# Mutating a minibinder against a bacterial ABM domain protein

The target is a bacterial ABM domain-containing protein: MNNIGLLARIEAKPEYADDIARMLTEALRLAEEEKGTVTWFAFREDATTFGVFDTFENDEDRTEHLRGRIAAALTDAADTMLASAPDIRPVDLLAVKLP

The starting design is an 80-residue minibinder: MELELLEVEVDYEYEQLIVTFRADDGTEYDVVAKDGGKLAYFFDKNTGFVVWFRAKPVDIDNVTDDDVEYLAEKLAEGLA

In silico complex, binder last:
């Protein structure tokens, strides 16, 4: 059952904003390789503010995502390209509609 | 707070060290540090809550007991 997720807020430094957009666009392939990641959305709210919303069936799949290559790429970016450390918060899904 | 070391894992494919601890209340945490990185994070494996922190770089080819103890101290600081 798809009941849990993570909501990430990512603030890029202005000079790296397009690089962050590219990194998140390219991370789709990594998300598709993660069998336990049920849905994965990367989005841009404005010039320098981005987010990721993803969902999992259980804590173990979420743990594997947090140990995974997307988290590693975000960690690499955070020291030089982000205005602040990423803000990643767990969520419980109250309702889900998928195609 | 007392932290029990559960596992030390070096992932050479992702070039990172993952250390798993259990706190007194039974909660398990992973601490993840990339090889040579100045930023690391830990997360609560039950809730998914994540905290980033500044860390001294680790050399994944030469992980020592001091490295593990250092990460335990950083976890304990972040939980306080």

The site on the target spans a mostly helical stretch from Asp59 to Asp79, the loop residues Ala85 and Pro86, and the strand residues Leu6, Ile88 and Pro90. The binder faces it with β-strands and their connecting loops.

Nothing here is measured in a lab: the structures are predicted, and each outcome is computed from the modelled interface. Each trial applies mutations chosen by a script to the running best, initially the starting design.

## Trial 1: Y14W and G48L

The binder's loop residue Tyr14 rests against target Gly68 and Arg69. Binder Gly48, in strand 5, only grazes target Leu6, Arg62, Leu66 and Pro90.

Q: Is the Y14W/G48L variant predicted to be a stronger binder than the running best, or a weaker one?

A: A far weaker one. The binder can no longer be placed on the target with confidence, so there are no new contacts to read. Both mutations add bulk, and either could spoil the fit.

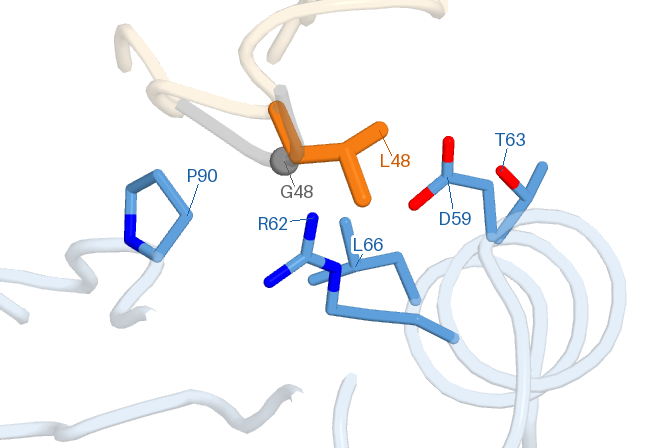
G48L beside target Asp59, Arg62, Thr63, Leu66 and Pro90, with the old side chain gray, the new one orange and target residues blue. Throughout, dashed lines are the polar contacts of just the one model drawn; some don't hold up in repeat predictions, and the text doesn't count them.

## Trial 2: F43Y and K45Q

Binder Phe43, in strand 4, lies against target Thr63, Leu66 and Arg67. The binder's loop residue Lys45 holds a positive charge near that same arginine.

Q: Would F43Y with K45Q be a step backward for this binder?

A: Yes, predicted binding worsens sharply. Tyr43 keeps target Thr63 and Leu66 but loses Arg67, and Gln45 makes only glancing contacts, although binder Phe49 gains target Arg89. The added hydroxyl may be unwelcome beside a leucine, but the two mutations cannot be separated.

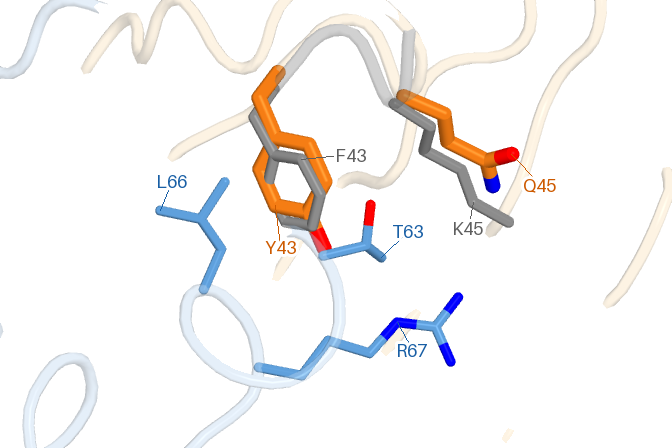
F43Y and K45Q with target Thr63, Leu66 and Arg67.

## Trial 3: I18Q and G48Y

Binder Ile18, in strand 2, touches target Arg67, while binder Gly48 skims the surface around target Arg62 and Leu66.

Q: Would I18Q with G48Y help or hurt the predicted interaction?

A: Hurt, badly. Gln18 still touches target Arg67, and Tyr48 lies across target Arg62, Leu66 and Pro90, hydrogen bonding to Thr63 and the Asp59 backbone. Despite other gains, binder Asn46 and Thr47 lose their backbone hydrogen bonds to target Arg62, and binder Glu9 loses its salt bridge to target Arg67. The new ring may displace interactions worth more than its own.

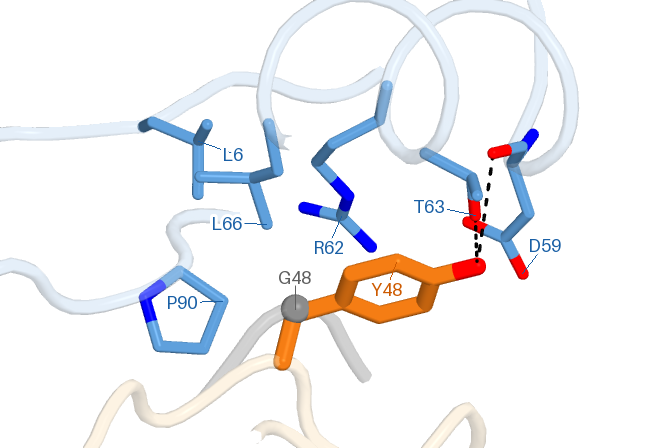
G48Y among target Leu6, Asp59, Arg62, Thr63, Leu66 and Pro90.

## Trial 4: R54K

Binder Arg54, in strand 5, forms a salt bridge with target Asp79.

Q: Should we expect R54K to make a stronger binder or a weaker one?

A: Neither; it is predicted to bind equivalently. Lys54 finds no lasting partner on the target, which suggests that this salt bridge contributes little. The starting design remains the running best.

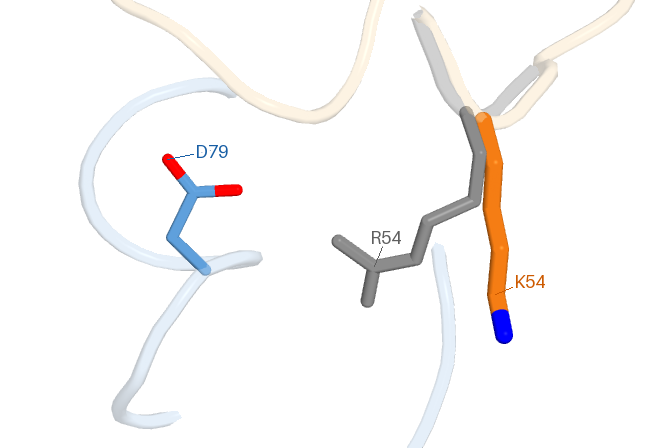
R54K with target Asp79.

## Trial 5: W52F

Binder Trp52, in strand 5, covers target Ala85, Pro86 and Ile88.

Q: Would W52F be a step backward?

A: No, a predicted step forward, and it enters the running best. Phe52 covers the same nonpolar residues, and binder Leu39 now reaches target Thr75. The smaller ring probably lets the neighboring strand settle closer.

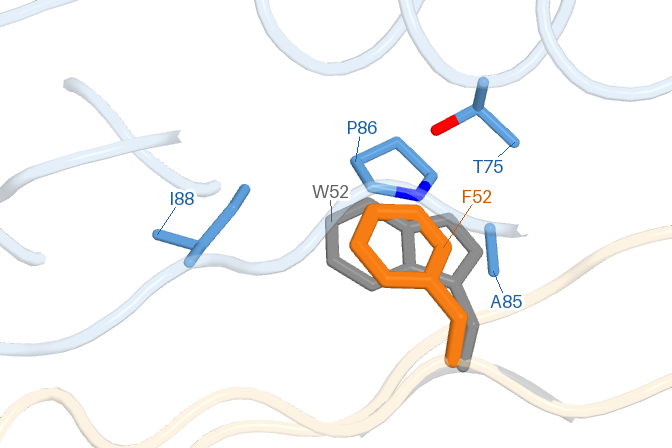
W52F with target Thr75, Ala85, Pro86 and Ile88.

## Trial 6: V32I and F49E

Binder Val32, in strand 3, has no consistent target contact. Binder Phe49, in strand 5, just brushes target Pro90.

Q: Would V32I with F49E help or hurt the modelled interaction?

A: Help, and both are carried forward. Ile32 reaches target Arg67 and Glu49 rests on target Pro90, while binder Glu9 and Phe43 lose their contacts with that arginine. Isoleucine's extra carbon may support the arginine's hydrocarbon stem, though the gain belongs to the pair.

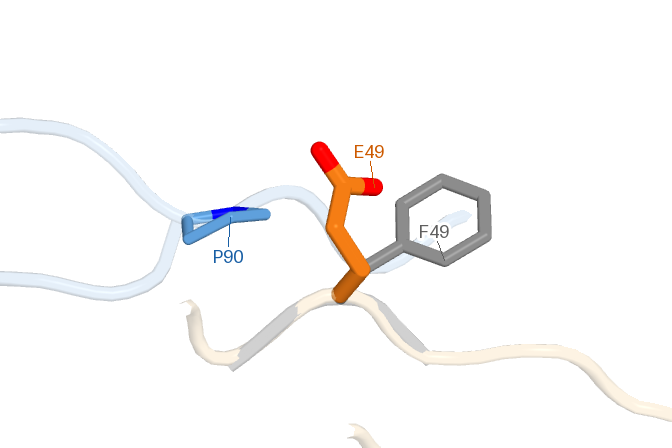
F49E with target Pro90.

## Trial 7: V50P

Binder Val50, in strand 5, nestles against target Leu66 and Ile88.

Q: Which better describes the V50P variant in the prediction: stronger than the running best, or weaker?

A: Much weaker. Pro50 keeps target Ile88 but loses Leu66, and binder Lys34 slips off target Ala72. Proline lacks a backbone NH and fits poorly within strands, so it likely distorts the sheet as well as giving up nonpolar contact.

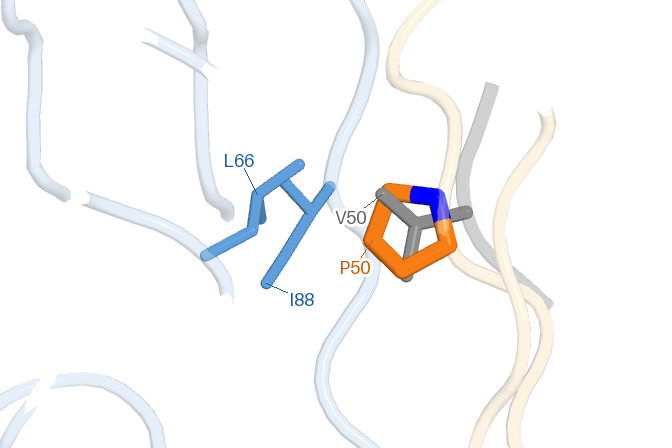
V50P with target Leu66 and Ile88.

## Trial 8: E13A

Binder Glu13 sits in a loop and makes no persistent contact with the target.

Q: Would E13A set this binder back?

A: No, the prediction is more like standing still. Ala13 also stays clear of the target, which probably explains the indifference. Binder Lys34 loses target Ala72 at no evident cost, and the mutation is not kept.

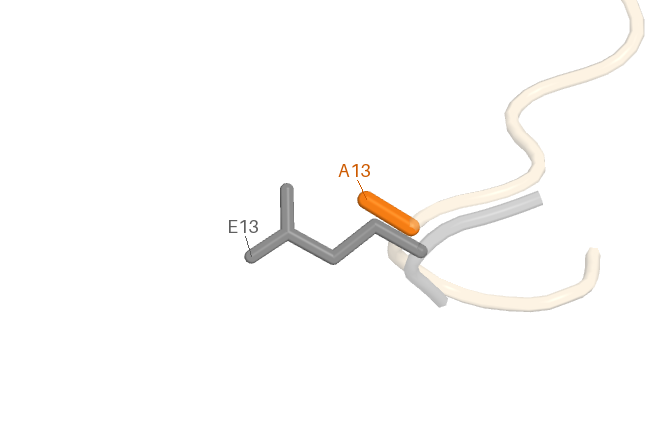
E13A, with no target residue close enough to draw.

## Trial 9: K34R

Binder Lys34, in strand 3, touches target Ala72 and Asp76, forming a salt bridge with the latter.

Q: Is K34R expected to help or hurt the interaction?

A: Help, so it joins the running best. Arg34 keeps the salt bridge and lies against target Ala72 and Thr75. Binder Tyr41 also gains that threonine, binder Glu13 pairs with target Arg69, and the backbone of binder Lys45 hydrogen bonds to target Arg62. Arginine's longer reach and broad tip may seat the whole binder better.

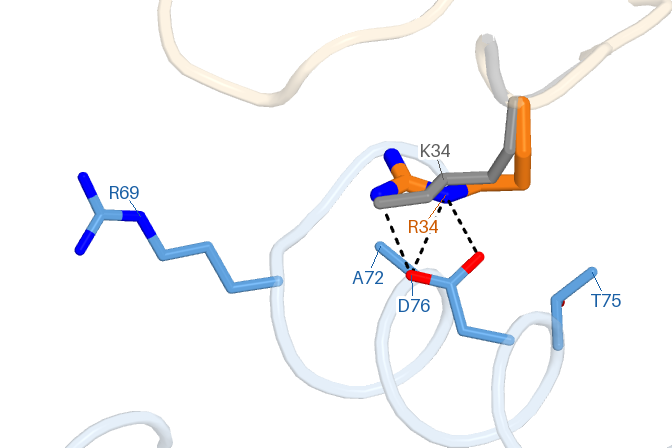
K34R with target Arg69, Ala72, Thr75 and Asp76.

## Trial 10: N46Q

The binder's loop residue Asn46 hydrogen bonds to target Arg62 through its backbone.

Q: Does N46Q give a stronger predicted binder or a weaker one?

A: Neither, so Asn46 stays. Gln46 makes the same bond, as one might expect when the side chain is not the part that bonds. Binder Lys45 loses its own bond to that arginine without apparent penalty.

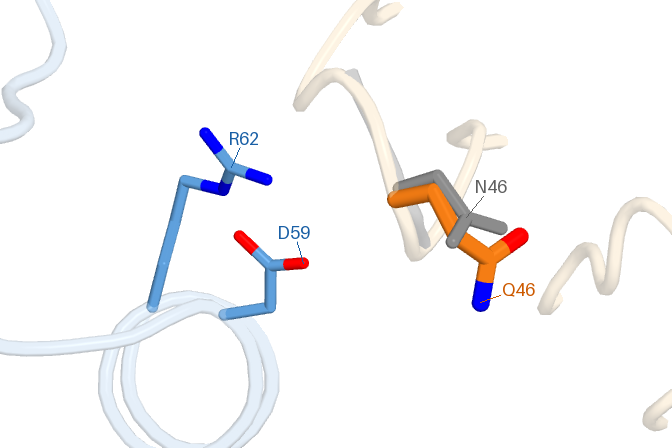
N46Q with target Asp59 and Arg62.

## Trial 11: E49R

Binder Glu49 leans on target Pro90, and E49R reverses its charge.

Q: Would E49R be a step backward?

A: No, predicted binding holds level, and Glu49 stays. Arg49 only grazes the proline, so neither the negative charge nor close contact seems essential here.

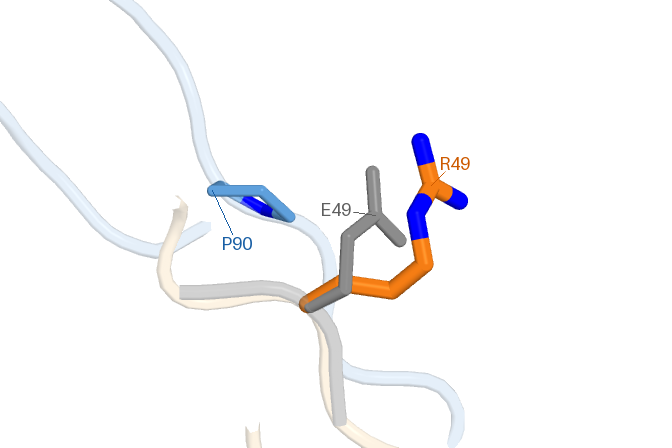
E49R with target Pro90.

## Trial 12: Y14I and K45R

Binder Tyr14 touches target Gly68 and Arg69. Binder Lys45 bonds through its backbone to target Arg62 and sits near the like-charged target Arg67.

Q: Would Y14I with K45R help or hurt predicted binding?

A: Neither, really, and the pair is dropped. Both new residues reproduce the old contacts, so position 14 appears not to need a ring. Binder Glu9 regains its salt bridge to target Arg67, while binder Tyr41 loses target Thr75.

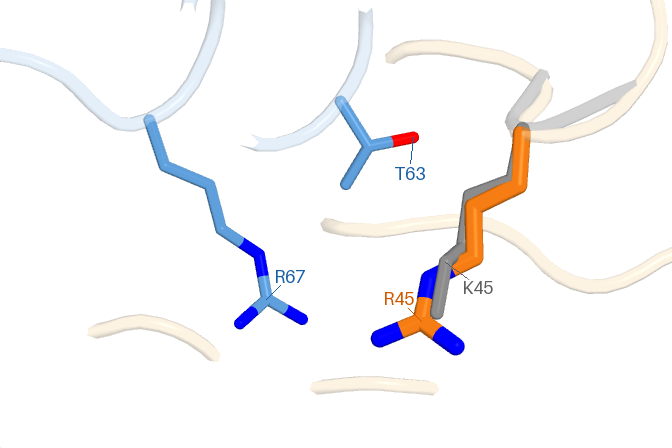
K45R with target Thr63 and Arg67.

## Trial 13: D30F

Binder Asp30, in strand 3, forms a salt bridge with target Arg67.

Q: Is the D30F variant computed to be stronger than the running best, or weaker?

A: Weaker. Phe30 lies against target Thr63 and Arg67 but cannot balance the arginine's charge, the likely problem even though binder Glu9 resumes its salt bridge. Binder Leu39 also leaves target Thr75, and binder Lys45 loses its bond to target Arg62.

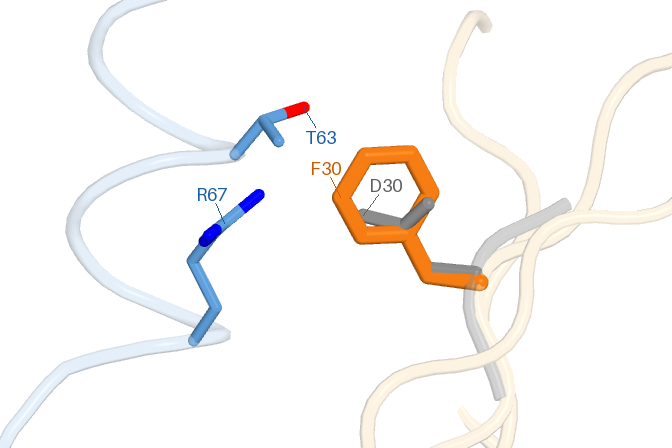
D30F with target Thr63 and Arg67.

## Trial 14: E49R and F52W

Binder Glu49 touches target Pro90, and binder Phe52 now covers target Thr75, Ala85, Pro86 and Ile88.

Q: Would E49R with F52W be a step backward?

A: Yes, modelled binding worsens. Arg49 still meets the proline. Trp52 hydrogen bonds to the backbone of target Pro86 but loses Ile88, and binder Leu39 and Tyr41 both come off target Thr75. Since E49R alone is neutral, tryptophan's bulk is the likely cause, in agreement with trial 5.

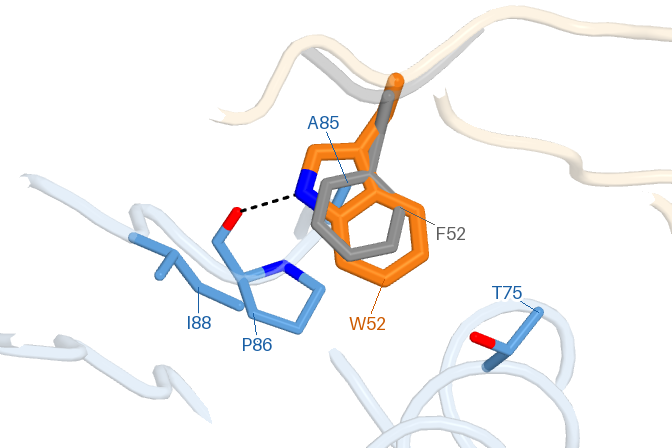
F52W with target Thr75, Ala85, Pro86 and Ile88.

## Trial 15: F52Y

F52Y adds a hydroxyl to the binder ring that covers target Thr75, Ala85, Pro86 and Ile88.

Q: Would F52Y help or hurt the predicted interaction?

A: Neither, really, so Phe52 stays. Tyr52 keeps those contacts and hydrogen bonds to target Thr75, while binder Leu39 loses that threonine. The gain and loss may cancel.

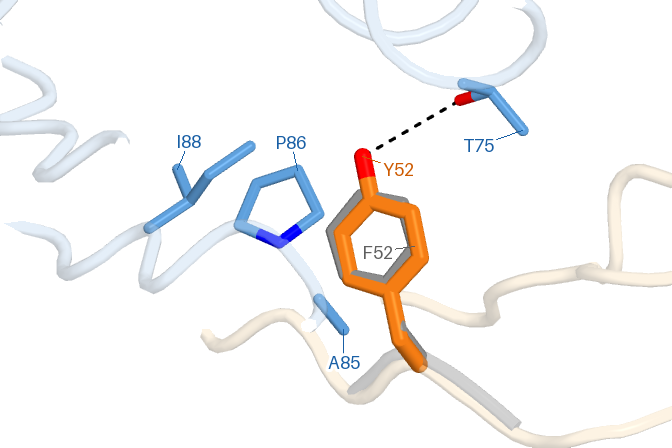
F52Y with target Thr75, Ala85, Pro86 and Ile88.

## Trial 16: N46R

N46R puts a positive charge on binder position 46, where the asparagine's backbone bonds to target Arg62.

Q: Is this variant expected to bind more strongly or more weakly?

A: About equally, and it is not kept. Arg46 preserves the backbone bond, again suggesting that the side chain matters little. Binder Leu39 gains target Ala85, while binder Lys45 loses its bond to target Arg62.

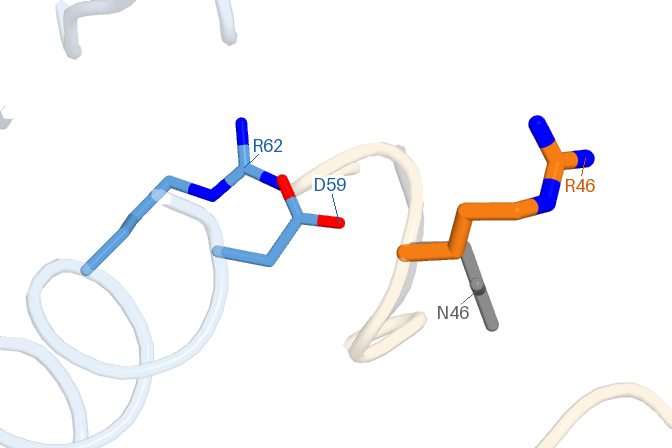
N46R with target Asp59 and Arg62.

## Trial 17: L39F

Binder Leu39, in strand 4, sits against target Thr75.

Q: Would L39F lose ground?

A: No, predicted binding stands still, and Leu39 remains. Phe39 meets target Ala78 and Asp79 instead, and binder Lys38 also reaches that aspartate. This looks like an even trade of one patch of helix for another.

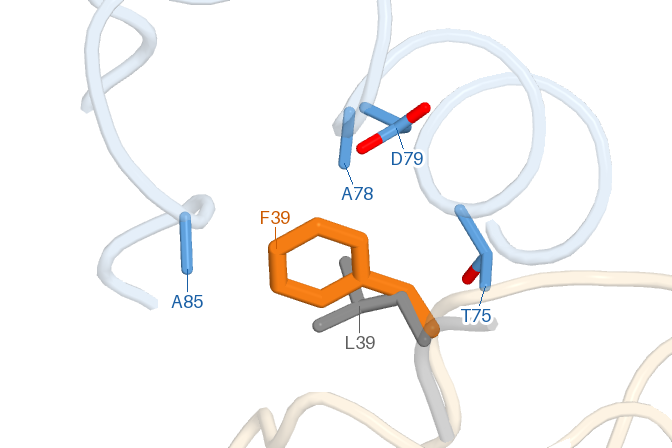
L39F with target Thr75, Ala78, Asp79 and Ala85.

## Trial 18: F43L and K45D

Binder Phe43 touches target Thr63 and Leu66. Binder Lys45 makes its backbone bond to target Arg62, with its charge near target Arg67.

Q: Would F43L with K45D help or hurt the computed interaction?

A: Hurt. Leu43 holds only target Leu66, and the Asp45 backbone bonds to target Thr63 instead. Binder Ile32 loses target Arg67, and binder Tyr41 loses target Thr75. Removing the charge repulsion may not repay the lost packing, but either mutation could be responsible.

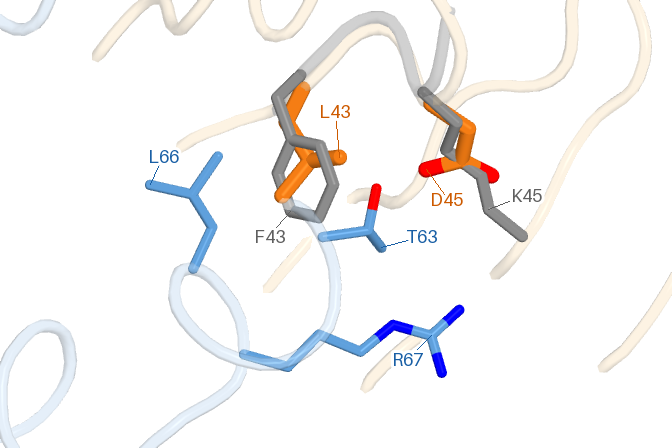
F43L and K45D with target Thr63, Leu66 and Arg67.

## Trial 19: L39Y

L39Y places a ring with a hydroxyl where binder Leu39 touches target Thr75.

Q: Which better describes the L39Y variant: a stronger predicted binder, or a weaker one?

A: Neither, and the running best is unchanged. Tyr39 shifts to target Ala78 and Asp79, as phenylalanine does. Binder Lys38 gains that aspartate while binder Arg54 loses its salt bridge to it, another sign that the bridge may be dispensable.

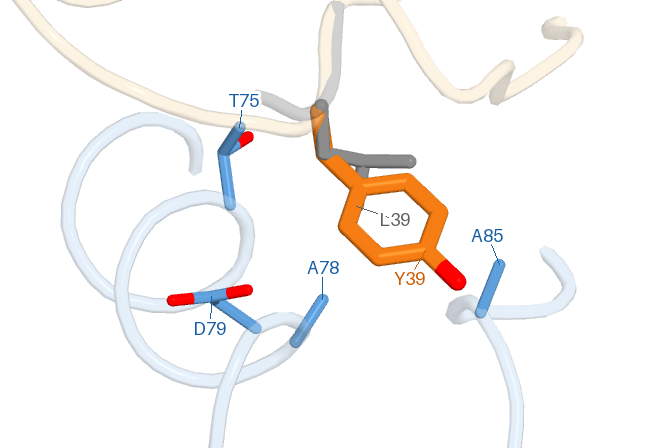
L39Y with target Thr75, Ala78, Asp79 and Ala85.

## The final design

The overall best carries V32I, K34R, F49E and W52F, and is predicted to bind far better than the start, with a confidently modelled interface.

Its sequence is: MELELLEVEVDYEYEQLIVTFRADDGTEYDVIARDGGKLAYFFDKNTGEVVFFRAKPVDIDNVTDDDVEYLAEKLAEGLA

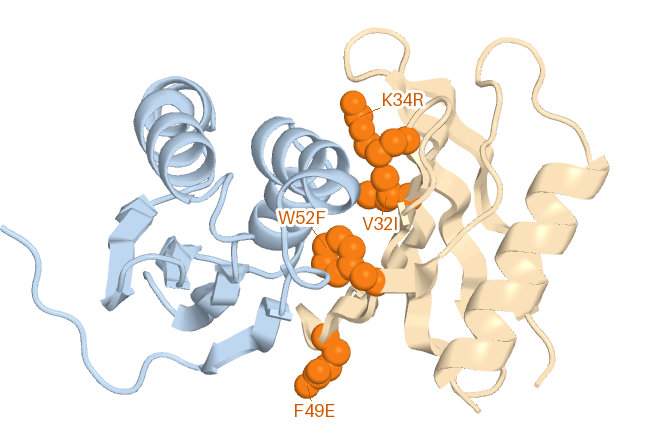
The final complex, with the target pale blue, the binder pale orange and the side chains that differ from the start as orange spheres.

## What this target wants from a binder

The predictions favor nonpolar side chains over target Leu66, Ala85, Pro86 and Ile88, supplied by binder Phe43, Val50 and Phe52. Position 52 does better with a single ring, phenylalanine or tyrosine, than with tryptophan. Position 50 suits strand-friendly valine and fares very poorly with proline.

Around that patch, they favor particular charge pairs: an arginine at binder position 34 for target Asp76, and an aspartate at binder position 30 for target Arg67. Binder Ile18 and Ile32 lie against that target arginine. Hydrogen bonds run from binder Gln16 and Tyr41 to the target's backbone, and from the backbone of binder residues 45 to 47 to target Arg62.

Binder positions 13, 39, 46, 49 and 54 accept the single mutations tried with little predicted change. The predictions argue for caution over adding bulk at binder Gly48, or replacing binder Phe43 while removing the positive charge at 45, although that evidence comes only from paired mutations. They also give no automatic reward for new contacts: the variants with Tyr48, Phe30 or a restored Trp52 each add some, lose established ones and come out behind.